# Reading a nanobody's interface with a cupin isomerase

The surface this nanobody covers is a patch of β-strands, edged by loops and a little helix, on a cupin-superfamily mannose-6-phosphate isomerase from Lactococcus. It mixes aliphatic and aromatic side chains with polar and charged groups.

Target sequence: MTLDNDAIEITRQTSAISVTKSSGTQVAYYLYPEFEIHVNILPAGVVQDWHKHVQLDENVIVTSGEITVEYMENGHVSSQIVQENDVLRVKRSIHRLLNQSSEPAQFIVFRFVPTSQEQSELMKQDKVDCENEIK

Starting nanobody sequence: QVQLQESGGGLVQAGGSLRLSCAASGYTSGILQTAWYRQAPGKEREFVAAINHHGRINYADSVKGRFTISRDNAKNTVYLQMNSLKPEDTAVYYCAAVVWEDDDYHNYWGQGTQVTVSS

Modelled complex:
Amino acid sequence: MTLDNDAIEITRQTSAISVTKSSGTQVAYYLYPEFEIHVNILPAGVVQDWHKHVQLDENVIVTSGEITVEYMENGHVSSQIVQENDVLRVKRSIHRLLNQSSEPAQFIVFRFVPTSQEQSELMKQDKVDCENEIK
Amino acid sequence: QVQLQESGGGLVQAGGSLRLSCAASGYTSGILQTAWYRQAPGKEREFVAAINHHGRINYADSVKGRFTISRDNAKNTVYLQMNSLKPEDTAVYYCAAVVWEDDDYHNYWGQGTQVTVSS
């Protein structure tokens, strides 16, 4: 990823692509070249389709309510509740998300194509203190 | 399916202007956003400007105040008016569309049009 200037970038919610899926799920899409952020409102009782990802690293944080992830594990369907402020990483699983509660759930999806190189050391050491540059 | 065709590129002197066009055909009713990207040799592709289906417009900081994106819905065409061009604006400019179909979004890209700004 190459950033072509140092100024910050704000995508306002009112400027985001927004849709309502046939299921009633509302989605705001923030689409960048390097990654995507999707803000979802999943109505009570809605069940998404089973799917998997081939290359994406997809991470979900629940910001309101709760969702259930169903996934294939050793030939069986397993199920777990993902609560507010939990983070779900779907990896290569065959899975689906559903809202078995009586209230809408909101979650944010972060998705990107990871590199083959580990990035942990770079991320931990990337910050530069700039207090002396502020007047 | 959506097909995008860019036009209006060319050679221009610094300080000059060009108007790029992105004509969309096929399944145009599903277009959620049309954007311009550019790629200079040896650099990664960068965002330039976008207009979405609500009419909201966003610009990259490097072009703000100099470039204007607009849309003619009757012609299914999005324009990029580029004024006060600089040599660093030299790039291949791509039109891209985010299209809602089959209960999901899909990205379509044009073939690109060359813009060269000489000093």

Residues are numbered sequentially along each chain, not by an antibody scheme. Every structure and outcome here comes from computation, not measurement. Each mutant is made from, and compared with, the current lead, which at first is the starting design.

## 1. Q33M and V98L

What is the net effect on binding when the current lead takes on Q33M and V98L? A net loss is predicted.

Binder Gln33 in CDR1 and Val98 in CDR3 both rest against target Ile17. Methionine and leucine might seem good partners for an isoleucine, yet the mutant cannot be placed reliably on the target. Neither replacement can be blamed alone, and both are dropped.

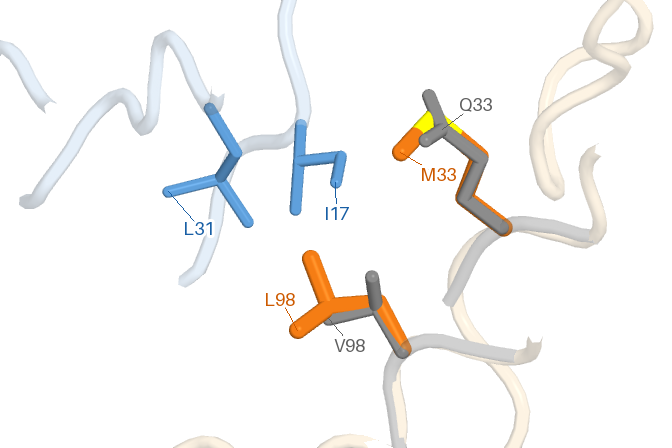
Q33M and V98L are laid onto the earlier pose near target Ile17 and Leu31, with old side chains gray, new ones orange and target residues blue. These views use one predicted model apiece and draw its polar contacts as dashes; only those that persist from model to model count as bonds in the text.

## 2. H54L

Is H54L deleterious to binding of the target? No, it is predicted to be neutral.

Binder His54 in CDR2 hydrogen-bonds to target Ser18. A leucine side chain cannot make that bond, and the mutant adopts a different pose, with Leu54 against target Tyr32. The new packing may offset the lost polar contact. The current lead keeps histidine.

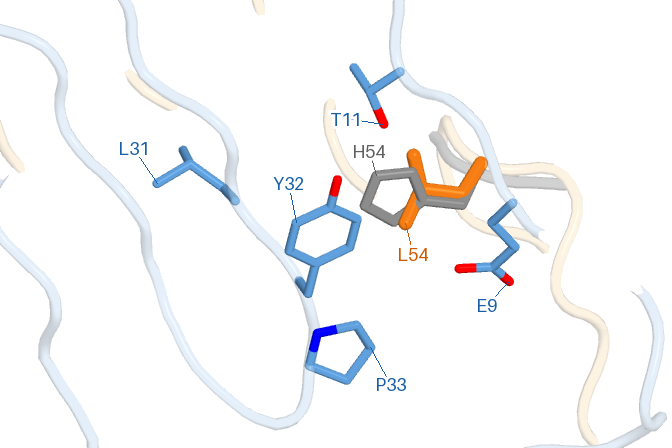
H54L is shown with the old binder laid onto the new pose, near target Glu9, Thr11, Leu31, Tyr32 and Pro33.

## 3. L32N

What does L32N do to binding? It weakens predicted binding.

Binder Leu32 in CDR1 lies against Ile17 and Val19, two hydrophobic strand residues of the target. With asparagine there, no dependable pose emerges. A polar amide is probably a poor cover for side chains that offer it no hydrogen bonds. Leucine stays.

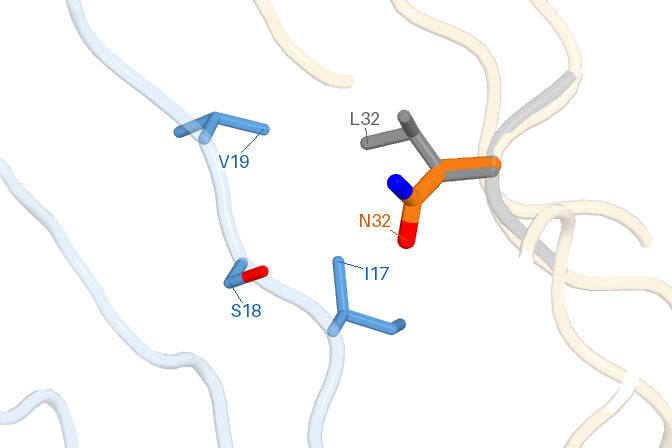
L32N is laid onto the earlier pose beside target Ile17, Ser18 and Val19.

## 4. N58V and Y105N

Which label fits N58V with Y105N: beneficial, detrimental or neutral? Detrimental, by prediction.

Binder Asn58 in CDR2 only grazes target Ser15, whereas Tyr105 in CDR3 packs against target Tyr29 and Leu31 and hydrogen-bonds to Glu36. The mutant's placement is uncertain. Losing tyrosine's ring and reach is a plausible cause, but the two replacements are not tested apart. Neither is kept.

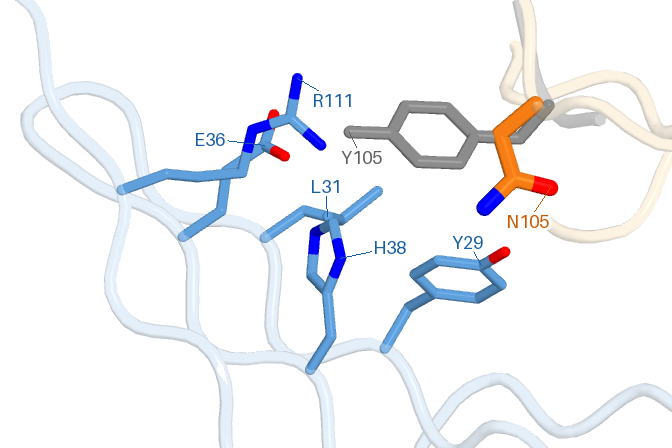
Y105N is laid onto the earlier pose among target Tyr29, Leu31, Glu36, His38 and Arg111.

## 5. Q33R

Does Q33R leave the target bound more firmly than the current lead does? No, less firmly, according to the prediction.

Binder Gln33 leans on target Ile17, and the arginine mutant has no trustworthy pose. Arginine's length and charge may be hard to accommodate beside that hydrophobic side chain. Glutamine remains.

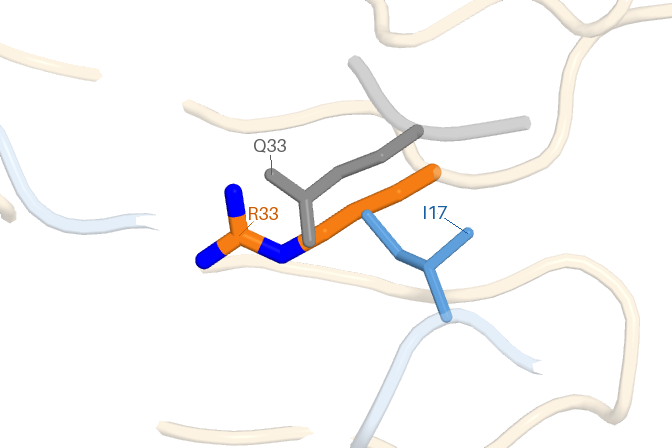
Q33R is shown next to target Ile17.

## 6. N107Y

What is the net effect on binding of introducing N107Y? A net gain is predicted.

Binder Asn107 in CDR3 has no consistent target contact, while tyrosine just reaches target Leu31 and Glu36. The pose also shifts. The binder's framework Phe47 now meets target Pro33, its Asn52 packs against target Ile17, and its Arg56 forms a salt bridge with target Glu9. In exchange, binder Leu32, Gln33 and Tyr105 lose their packing with target Val19, Ile17 and Leu31, respectively.

The gain may owe more to this reseating than to the tyrosine's own light contacts. This mutant becomes the current lead.

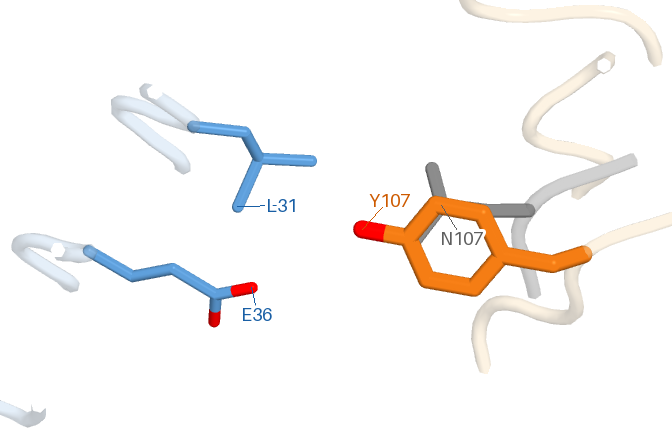
N107Y is shown beside target Leu31 and Glu36.

## 7. H53N

Is H53N deleterious to binding? No, it is computed to be advantageous.

In the current lead, His53 of CDR2 presses on target Ile17, which the smaller asparagine only brushes. Reduced contact does not by itself explain a gain, though the histidine ring may have been an awkward fit. H53N is carried forward with N107Y.

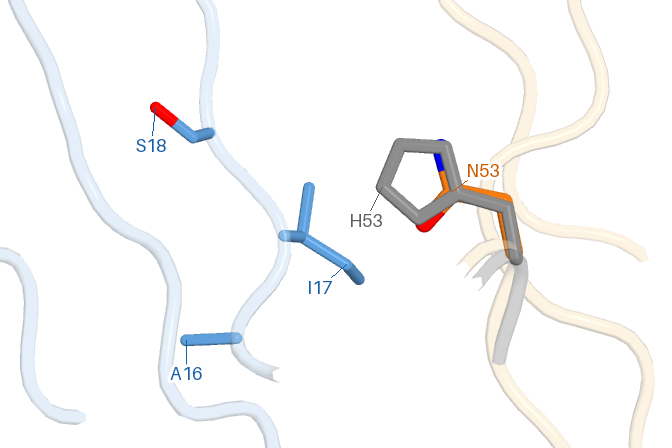
H53N is shown near target Ala16, Ile17 and Ser18.

## 8. L32S and N53L

What do L32S and N53L together do to binding? They weaken predicted binding greatly.

Binder Leu32 sits against target Ile17, and binder Asn53 skims the same residue. The mutant yields no reliable pose. The result echoes L32N, as a polar side chain again replaces a hydrophobic one, but leucine at position 53 may also contribute. Both replacements are set aside.

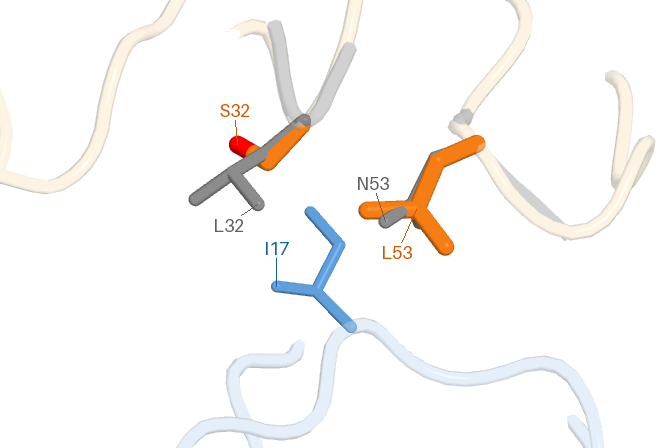
L32S and N53L are laid onto the earlier pose around target Ile17.

## 9. N52H

Is N52H best called beneficial, detrimental or neutral? Strongly detrimental, in the prediction.

Binder Asn52 in CDR2 hydrogen-bonds to the backbone of target Ser15 while nestling against Ile17. With histidine, the binder cannot be positioned with confidence. A bond to backbone demands a particular distance and angle, which the bulkier ring probably cannot match. Asparagine stays.

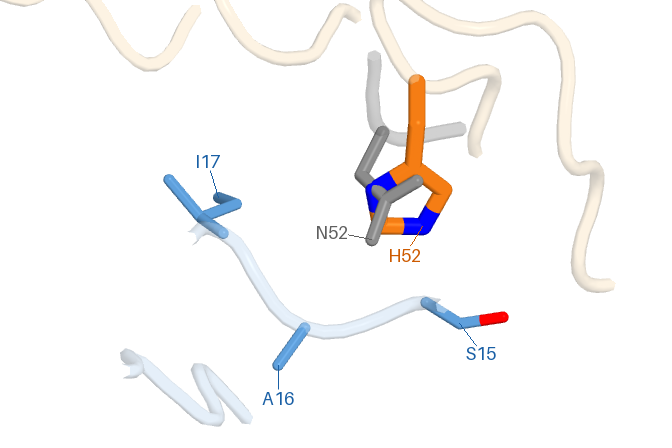
N52H is shown beside target Ser15, Ala16 and Ile17.

## 10. R56L and N58R

Do R56L and N58R leave the target held more firmly than the current lead does? Yes, more firmly, as modelled.

In CDR2, binder Arg56 forms a salt bridge with target Glu9 and both hydrogen-bonds to and packs against Thr11. Leucine retains only the packing. Meanwhile binder position 58, where asparagine scarcely reaches Glu9, gains an arginine that lies against target Glu9 and Tyr32 and hydrogen-bonds to the backbone of Leu31.

The long side chain may be more useful at its new position, although the credit belongs to the pair. Both replacements join the current lead.

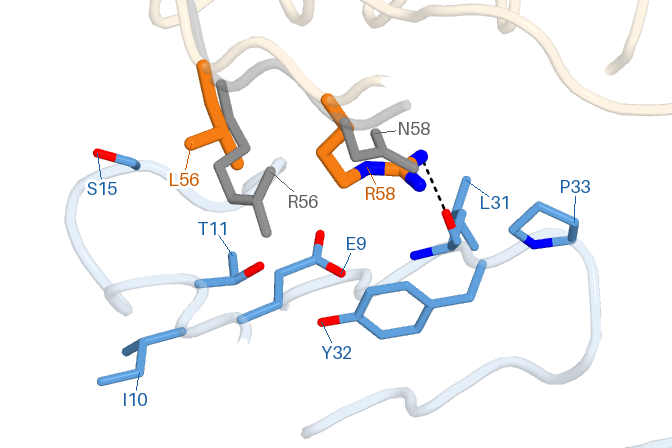
R56L and N58R are shown among target residues including Glu9, Thr11, Leu31 and Tyr32.

## 11. W100A

What is the net effect on binding when the current lead receives W100A? A large net loss is predicted.

Binder Trp100 in CDR3 spreads across target Val19, Lys21 and Tyr29. Its broad indole suits aliphatic and aromatic neighbours, including the hydrocarbon stem of a lysine. Alanine keeps only a faint contact with Val19, so lost packing is the likely cause. Tryptophan is retained.

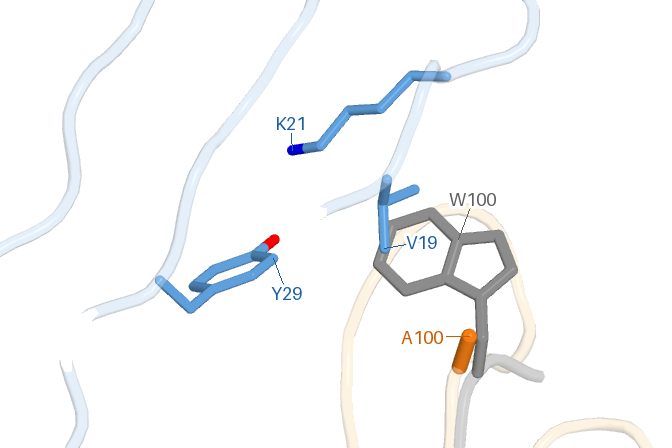
W100A is shown against target Val19, Lys21 and Tyr29.

## 12. V98F

Is V98F deleterious to binding of the target? Yes, it is predicted to be deleterious.

Binder Val98 now rests on target Leu31, and phenylalanine reaches Ile17 and Tyr29 as well. Elsewhere, however, binder Leu56 leaves target Thr11, binder Trp100 leaves target Tyr29, and binder Tyr105 loses its hydrogen bond to target Glu36. The larger ring seems to win its contacts at the expense of the overall fit. Valine stays.

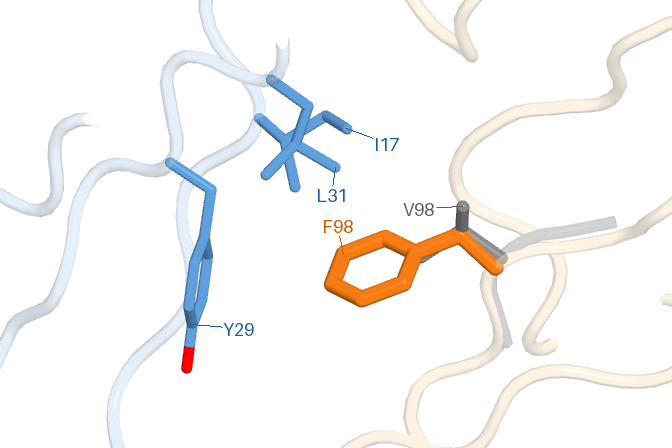
V98F is shown near target Ile17, Tyr29 and Leu31.

## 13. Y107M

What does Y107M do to binding? Nothing notable, as predicted binding holds steady.

Binder Tyr107 lightly touches target Leu31 and Glu36, while methionine makes no lasting contact. Binder Arg58 gains a salt bridge with target Glu9, and binder Tyr105 a hydrogen bond to target Arg111. These may compensate, or the ring's direct contacts may simply matter little. The current lead keeps tyrosine.

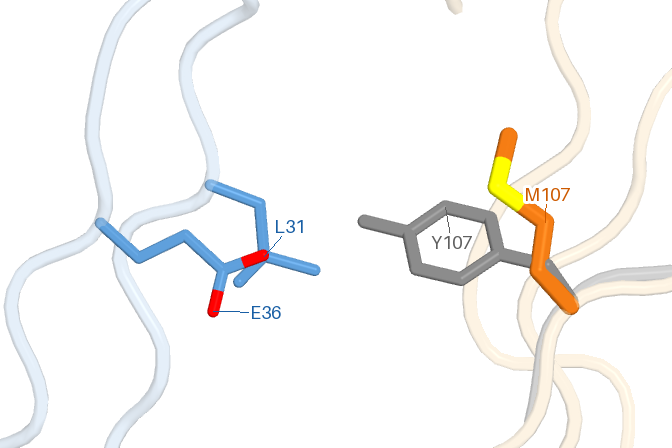
Y107M is shown beside target Leu31 and Glu36.

## 14. N52V and D103Q

Which label suits N52V with D103Q: beneficial, detrimental or neutral? Detrimental, by a wide predicted margin.

Valine at binder position 52 loses the hydrogen bond to the backbone of target Ser15 and makes only glancing contact with Ser15 and Ile17. In CDR3, Gln103 preserves the hydrogen bonds and packing that Asp103 makes with target Ser22, but loses the packing with Lys21. Binder His54 also loses its bond to the backbone of target Ala16, while binder Tyr105 gains one to target His38.

Given N52H, disruption of CDR2 is a reasonable suspect, but D103Q is never tested alone. Neither replacement is kept.

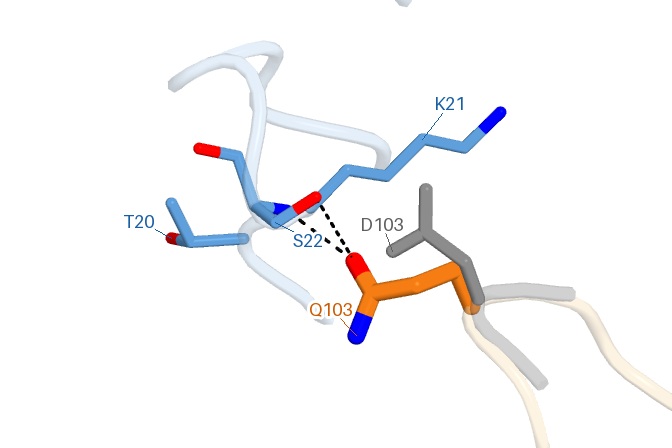
D103Q is shown near target Thr20, Lys21 and Ser22.

## 15. H54N

Does H54N leave the target bound more firmly than the current lead does? No, about as firmly, by prediction.

Binder His54 now lies against target Ser15 and hydrogen-bonds to the backbone of Ala16. Asparagine reproduces both interactions, which probably explains the tie. The current lead is unchanged.

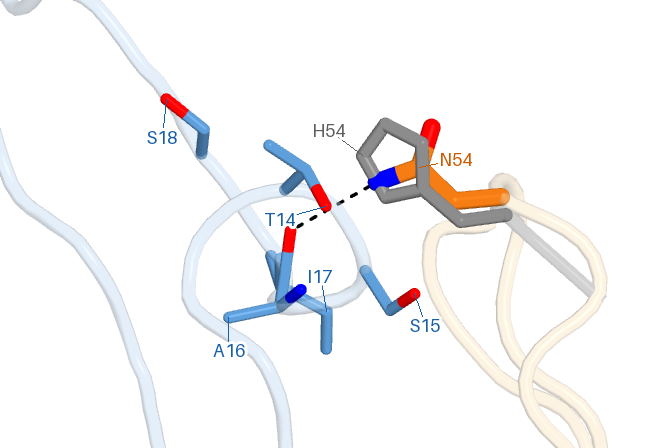
H54N is shown along target Thr14 to Ser18.

## What this target wants from a binder

The best design overall is mutant 10, carrying H53N, R56L, N58R and N107Y. It is predicted to bind far better than the start, and its interface is modelled with confidence.

Final nanobody sequence: QVQLQESGGGLVQAGGSLRLSCAASGYTSGILQTAWYRQAPGKEREFVAAINNHGLIRYADSVKGRFTISRDNAKNTVYLQMNSLKPEDTAVYYCAAVVWEDDDYHYYWGQGTQVTVSS

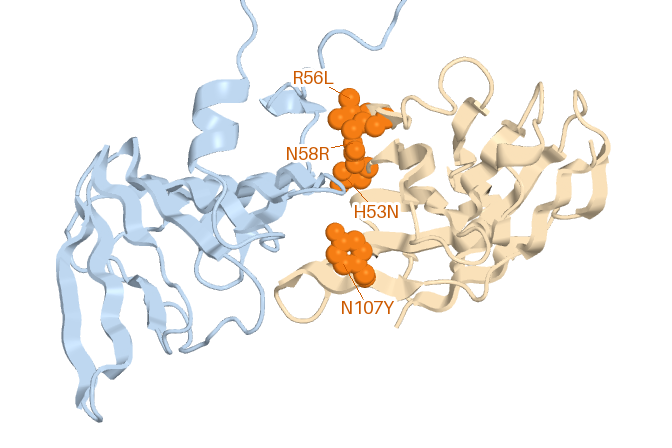
The final complex shows the target in pale blue and the binder in pale orange, with side chains that differ from the start as orange spheres.

The predictions favor hydrophobic cover over the target's strands. Binder Leu32 meets target Ile17 and Val19, the compact Val98 meets target Leu31, and the broad Trp100 spans target Val19, Lys21 and Tyr29. Binder Tyr105 adds a ring against target Tyr29, Leu31 and His38, plus a hydrogen bond to Glu36.

Around that patch, they favor polar side chains that can bond to the target's backbone: binder Asn52 to Ser15, histidine or asparagine at 54 to Ala16, Arg58 to Leu31, and Asp103 to Ser22. Arg58 is favored together with Leu56, which rests on target Thr11. Asparagine is preferred to histidine at binder position 53, while tyrosine and methionine serve about equally at 107.

The predictions argue against small polar residues at binder position 32, arginine at 33, replacing Asn52, extra bulk at 98 and stripping the ring from 100. They favor a side chain that fits the whole interface over one that merely adds contacts of its own.